The target is an XRE family transcriptional regulator from Enterobacterales: MEPFNFKQFWLGMSKDERDAFAEEAGTTAHYIMTHTQRKTRMPKKRFIDQLFKACKKRKPNLTKQELVLFFY

The starting antibody Fv, with VH and VL each numbered sequentially: VH: QVQLVESGGGVVQPGRSLRLSCAASGFTFSDDVMHWVRQAPGKGLEWVAVIIDDLNFKYYADSVKGRFTISRDNSKNTLYLQMNSLRAEDTAVYYCARGYSTPDYYDKYLDIWGQGTMVTVSS VL: DIQMTQSPSTLSASVGDRVTITCRASQSIYDDLAWYQQKPGKAPKLLIYKASSLQSGVPLRFSGSGSGTEFTLTISSLQPDDFATYYCQQYYRGITFGQGTKVEIK

Predicted structure:
């Protein structure tokens, strides 16, 4: 199983796209830029589920385990 | 007090199976990230496997993928390592260890370790 | 995989000496670095997490520093209880341990 590159996915979006993504994930673009894409914190289930929901809309073939593996 | 106690080690022939257990006490087992780490005689520490039950996530070192299975039984506060197709290079002391966590996130440094159980694989 | 290289492999020192052990990562791990102490026949014991944070119950003579790829563990005044093997561990991506540094009596 190959990890999904959430950092590349996130940094490849425009500012407006990042703001929309963060809102859909129930957080802020600042939080994602500062912590999530840098892997400084491994999220628990609630935040992983929110991130996955927002990722899945843009990457329909993504599995949750591929997303979790990025943070491991 | 918080404690992890491994059991199930022993001497087995190559190709055989062995199941290790790790009994947890003094903390809420179901919320924790659990690992197996091994140490061959006279050698350094080698990470083996992780289970994050909350995320339905298991991951293994390449050296054991397809042969070892990590699992847990929260009703018994017990972590398991099923070791199949054992090889001489699997000879080691096996430790279970707890990954640190807060209510909000997990880290992967290991704050609680068991005493270890010895597995010897030889003909 | 992120490789962790410790130096020296073995260090001889006397009680009271200042001891420094280094750990180098093959790529940046930010500050996701832990240090462990292990005595013969015993499990490892966590000393330092997040490169420089001292675990509860660990004597103040232990300190950690560094970020990115270069890290040090320092024992300011070596005590008899400190003769052991020390391991660094990265936890930025998966878990990788250094090969260990044995601190022996001179």
């Amino acid at each position: 199983m190959e990890p999904f590159n959430f950092k590349q996915f996130w940094l490849g979006m425009s500012k407006d796209e990042r703001d929309a993504f963060a809102e859909e994930a129930g957080t802020t673009a600042h939080y994602i830029m500062t912590h999530t894409q840098r892997k400084t914190r491994m999220p628990k289930k609630r935040f992983i589920d929110q991130l996955f929901k927002a990722c899945k809309k843009r990457k329909p073939n993504l599995t949750k385990q591929e997303l979790v593996l990025f943070f491991y | 007090q918080v404690q992890l106690v491994e059991s199930g080690g022993g001497v087995v022939q190559p190709g055989r199976s062995l199941r290790l257990s790790c009994a947890a006490s003094g903390f809420t087992f179901s919320d924790d990230v659990m690992h197996w780490v091994r140490q061959a005689p006279g050698k350094g520490l080698e990470w083996v496997a992780v289970i994050i039950d909350d995320l339905n996530f298991k991951y293994y070192a390449d050296s054991v993928k397809g042969r070892f299975t990590i699992s847990r039984d929260n009703s018994k506060n017990t972590l398991y390592l099923q070791m199949n197709s054992l090889r001489a290079e699997d000879t080691a002391v096996y430790y279970c260890a707890r990954g640190y966590s807060t209510p909000d996130y997990y880290d992967k440094y290991l704050d609680i370790w068991g005493q270890g159980t010895m597995v010897t694989v030889s003909s | 995989d992120i490789q962790m290289t410790q130096s020296p492999s073995t260090l001889s020192a006397s009680v009271g000496d200042r001891v420094t052990i280094t750990c180098r990562a093959s790529q940046s791990i930010y500050d996701d670095l832990a240090w462990y102490q292990q005595k013969p026949g015993k499990a490892p014991k966590l000393l330092i997490y997040k490169a420089s944070s001292l675990q509860s119950g660990v004597p103040l003579r232990f300190s950690g520093s560094g970020s990115g790829t270069e890290f040090t563990l320092t024992i300011s005044s070596l005590q008899p209880d400190d003769f052991a093997t020390y391991y660094c561990q990265q936890y930025y991506r998966g878990i990788t341990f250094g090969q260990g540094t044995k601190v022996e009596i001179k």

All structures and binding effects here are computed rather than measured.

## Variant 1

Problem: What's the predicted verdict on VH Y105E?

Solution: Unfavourable, with weaker binding. In CDR-H3, the tyrosine lies against target R41. Glutamate keeps that contact and adds a salt bridge, yet does worse, suggesting that a ring suits this arginine better than an opposite charge.

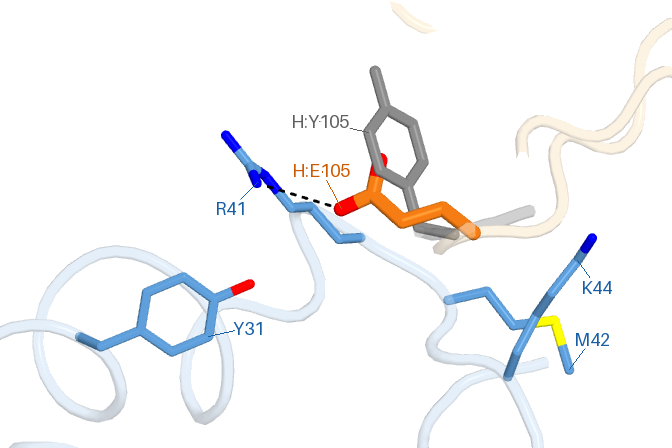
VH Y105E, old side chain gray and new orange, with target Y31, R41, M42 and K44 in blue. In every panel, a dashed line is a polar contact in that particular model; the text follows the consensus of the predictions, so the two can differ.

## Variant 2

Problem: Should we expect VH T102A with VL D32T and Y92H to keep, gain or lose binding?

Solution: Likely to gain it, and this becomes the running best. VL T32 settles against target T40, whereas the aspartate only grazed target K39, and nearby VL Y30 gains contacts with target K7 and T40. The other two positions keep their contacts. No substitution can be credited alone.

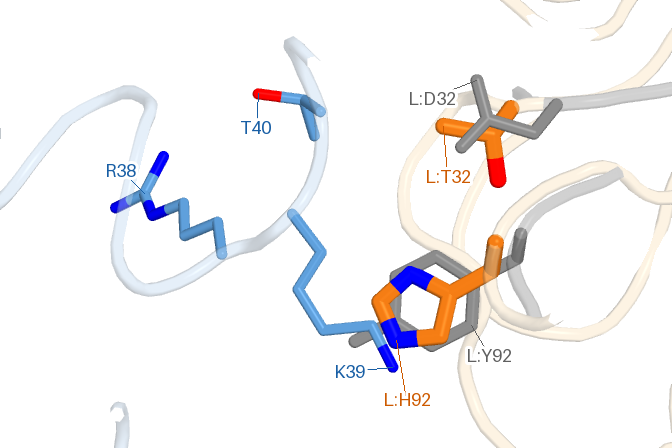
VL Y92H and D32T with target R38, K39 and T40.

## Variant 3

Problem: Is VH Y106L predicted to bind more tightly than the running best?

Solution: No, about as tightly, so tyrosine stays. Both residues pack against target M42 and K44 and form a backbone hydrogen bond with that methionine. Leucine's nonpolar bulk apparently suffices.

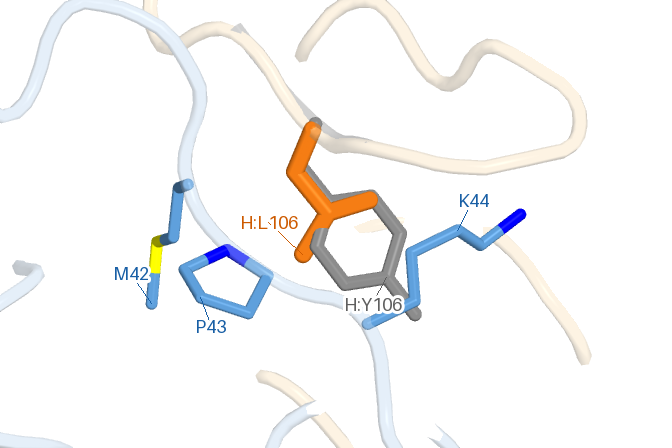
VH Y106L with target M42, P43 and K44.

## Variant 4

Problem: What's the modelled effect of VH A102L and D104N with VL G94S?

Solution: Neutral, and none is kept. VH L102 retains a hydrogen bond to target K44, VH N104 adds one, and VL S94 keeps its bond to target Y72 while adding packing. These bonds use the binder's backbone, which may explain the tolerance.

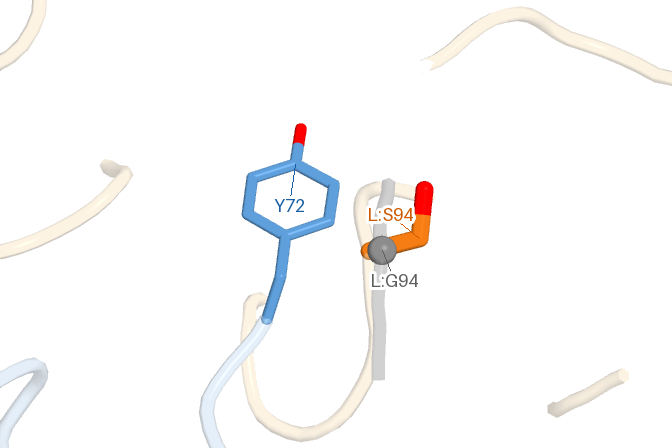
VL G94S with target Y72.

## Variant 5

Problem: Is VH D107T likely to strengthen binding?

Solution: Yes, likely, and it joins the running best. The aspartate brushes target T40, while threonine has no lasting target contact. The benefit may be indirect: hydrogen bonds appear from VH P103 to target K44 and from VL H92 to target R38, and VL K50 no longer sits near the like-charged target R41.

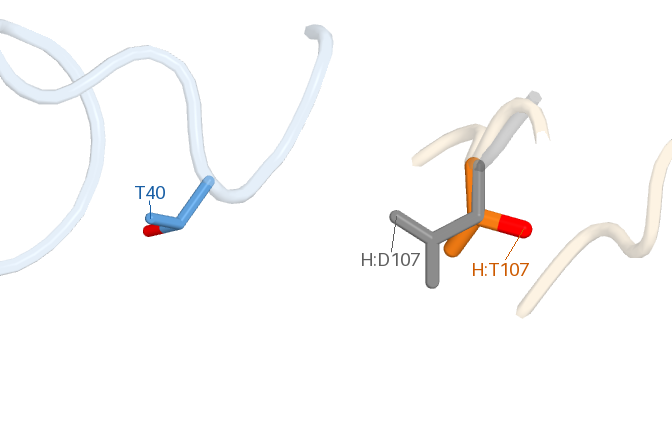
VH D107T with target T40.

## Variant 6

Problem: What's the computed verdict on VH L55Q?

Solution: Unfavourable, with far weaker binding. This CDR-H2 leucine nestles among K45, I48 and V68 on the target's helices, which glutamine only skims. A polar amide seems a poor match for this largely nonpolar patch.

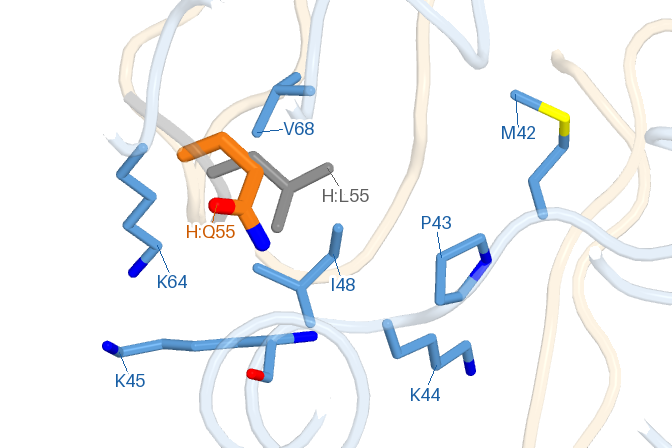
VH L55Q with target residues including K45, I48 and V68.

## Variant 7

Problem: Would you expect VH Y105M with Y106I to keep, gain or lose binding?

Solution: Likely to lose a great deal. Contacts with target R41, M42 and K44 persist, but hydrogen bonds elsewhere to target K7, K44 and K45 vanish. Losing the ring at VH 105, or branching close to the backbone at VH 106, may unsettle the loop.

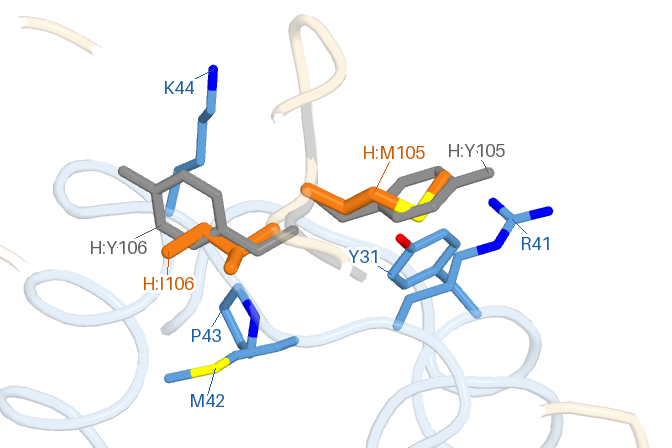
VH Y105M and Y106I with target residues including R41, M42 and K44.

## Variant 8

Problem: Is VH K108W with VL D31F and R93K modelled to bind more tightly than the running best?

Solution: No, far less tightly. VH K108 lies against target Y72 and hydrogen-bonds to its backbone, while the two original VL residues hardly reach the target. Losing that lysine is a plausible cause, but the variant cannot be placed reliably, so its contacts are unknown.

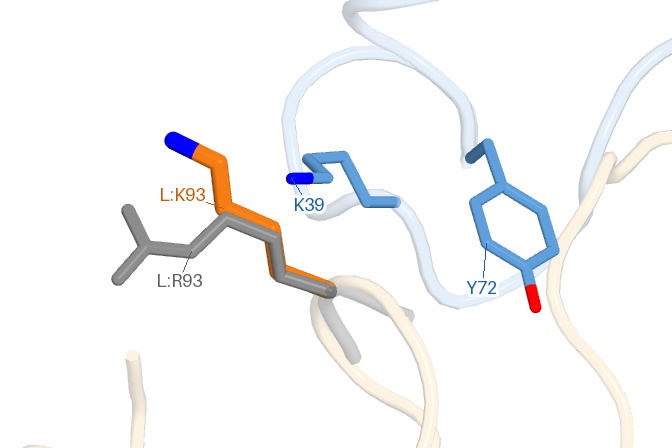
VL R93K, overlaid on the earlier design's pose, with target K39 and Y72.

## Variant 9

Problem: What's the predicted effect of VH H35R with VL D31E?

Solution: Negative. VH 35 loses its faint contact with target Y72, VL 31 stays peripheral, and VL Y30 stops packing against target T40. Neither new side chain finds a firm target partner, and the arginine's charge may be hard to accommodate.

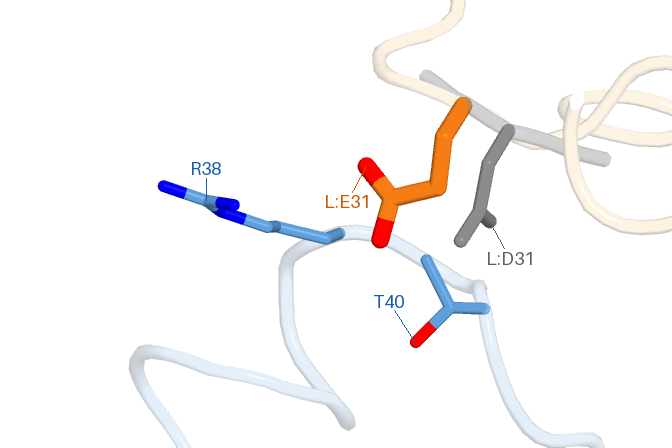
VL D31E with target R38 and T40.

## Variant 10

Problem: Is VH N56Q with S101R likely to strengthen binding?

Solution: No, it probably weakens it. Either amide at VH 56 merely brushes target Q65. Arginine at VH 101, however, puts a positive charge near target K44, which serine only grazed, so repulsion is a reasonable suspect.

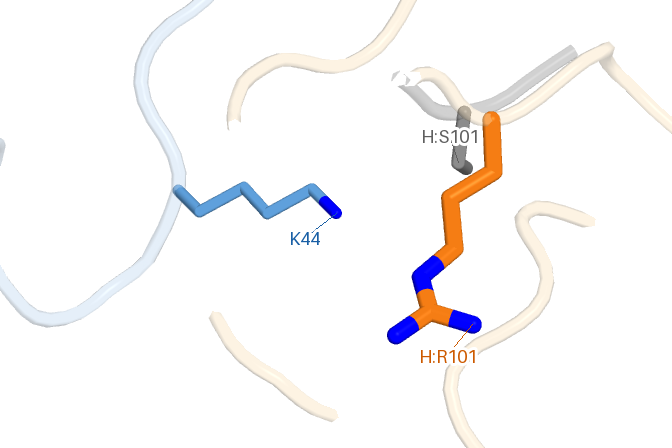
VH S101R with target K44.

## Variant 11

Problem: What's the modelled verdict on VH I52Q?

Solution: Neutral. Binding is about unchanged, and isoleucine stays. Glutamine trades packing against target M42 for packing and a hydrogen bond with target Y72. Meanwhile VH W47 and Y59 lose contact with that tyrosine, so gains and losses may cancel.

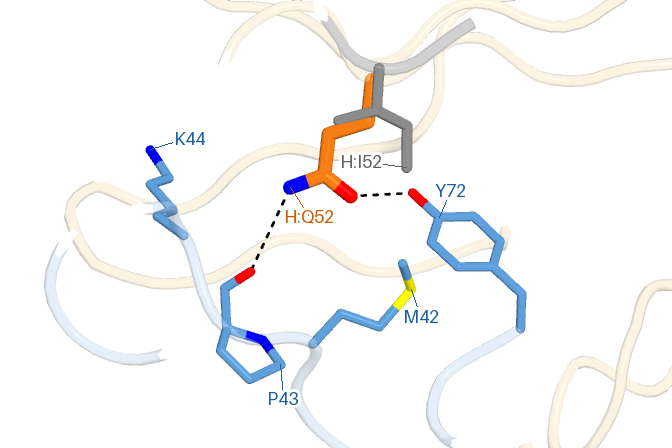
VH I52Q with target M42, P43, K44 and Y72.

## Variant 12

Problem: Is VH A102V with Y106G expected to keep, gain or lose binding?

Solution: Likely to lose it heavily. Both positions keep their backbone hydrogen bonds, but glycine has no side chain to lay against target M42 and K44. Since leucine is tolerated at each position in earlier variants, that missing bulk is the likelier cause.

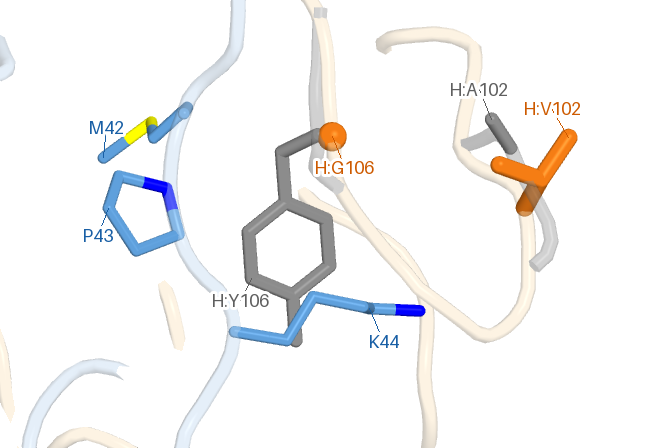
VH A102V and Y106G with target M42, P43 and K44.

## Variant 13

Problem: Is VH L55F with Y106R predicted to bind more tightly than the running best?

Solution: No, less tightly. Phenylalanine still covers target K45, I48 and V68, but the backbone hydrogen bond to target Q65 goes. Arginine keeps the tyrosine's contacts and adds a bond to the backbone of target P43. A poorer fit for the ring, or positive charge beside target K44, could be responsible.

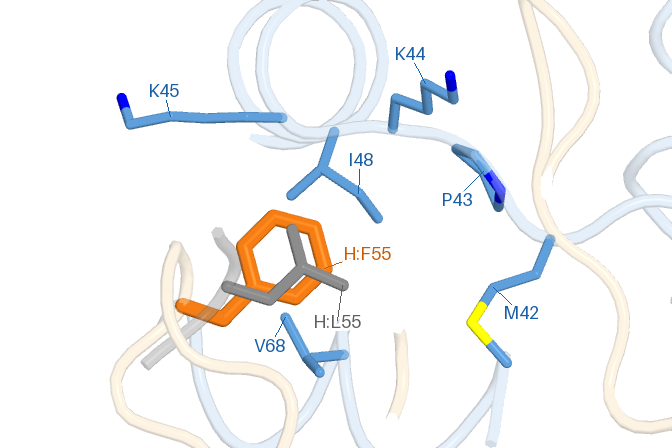
VH L55F with target residues including K44, K45, I48 and V68.

## Variant 14

Problem: What's the computed effect of VH H35W with I52Q?

Solution: Positive, and both enter the running best. Tryptophan packs against target Y72, which histidine scarcely reached. Glutamine again leaves target M42 to hydrogen-bond with that tyrosine, and VH V33 joins the packing. Because VH I52Q alone is neutral, the larger ring appears to make the difference, at least alongside glutamine.

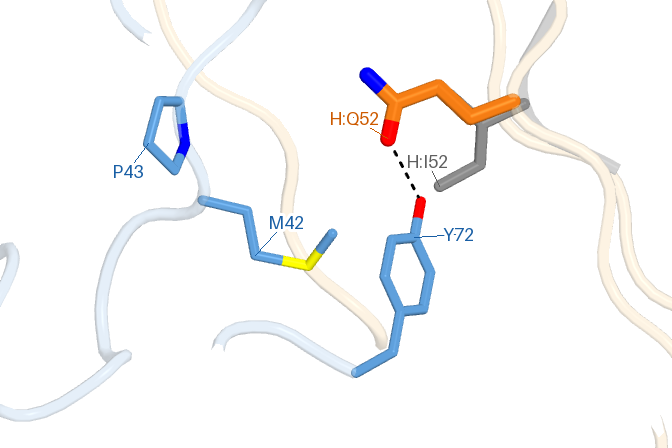
VH I52Q with target M42, P43 and Y72.

## Variant 15

Problem: Is VH Y105H with VL G94K likely to strengthen binding?

Solution: No, probably neutral, so neither is kept. Histidine still offers target R41 a ring, and lysine preserves the backbone bond to target Y72. New contacts elsewhere, including a salt bridge from VH D104 to target R41, bring no evident net gain.

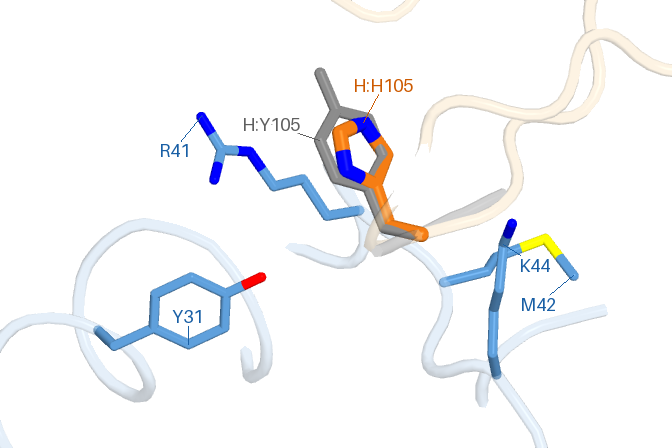
VH Y105H with target Y31, R41, M42 and K44.

## What the predictions favour

Variant 14 is the overall best, predicted to bind far better than the start. It carries VH H35W, I52Q, T102A and D107T with VL D32T and Y92H.

Its sequence: VH: QVQLVESGGGVVQPGRSLRLSCAASGFTFSDDVMWWVRQAPGKGLEWVAVIQDDLNFKYYADSVKGRFTISRDNSKNTLYLQMNSLRAEDTAVYYCARGYSAPDYYTKYLDIWGQGTMVTVSS VL: DIQMTQSPSTLSASVGDRVTITCRASQSIYDTLAWYQQKPGKAPKLLIYKASSLQSGVPLRFSGSGSGTEFTLTISSLQPDDFATYYCQQYHRGITFGQGTKVEIK

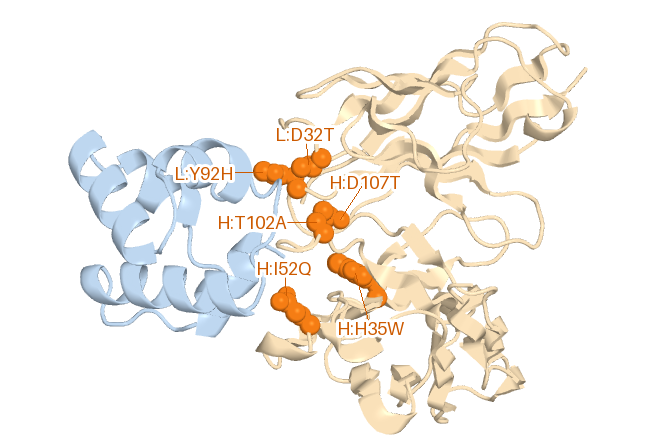
The final complex, target pale blue and binder pale orange, with side chains that differ from the start as orange spheres.

The predictions favour surrounding target Y72 with aromatic and nonpolar side chains, here VH V33, W35, V50 and F57, with VH Q52 supplying a hydrogen bond. They favour leucine at VH 55 against the target's helices. Along the target's R38 to K44 loop, they appear to prefer a ring at VH 105, tyrosine or leucine at VH 106, and threonine over aspartate at VH 107, with VL T32 and H92 supported only as part of a group. VH 102 and VL 94 bond through their backbones and tolerate some variety.

They argue against a polar side chain at VH 55 and, less certainly, against stripping bulk from VH 106, replacing VH K108 or placing arginine near target K44. Although this surface is rich in positive charge, a new salt bridge alone does not ensure better predicted binding.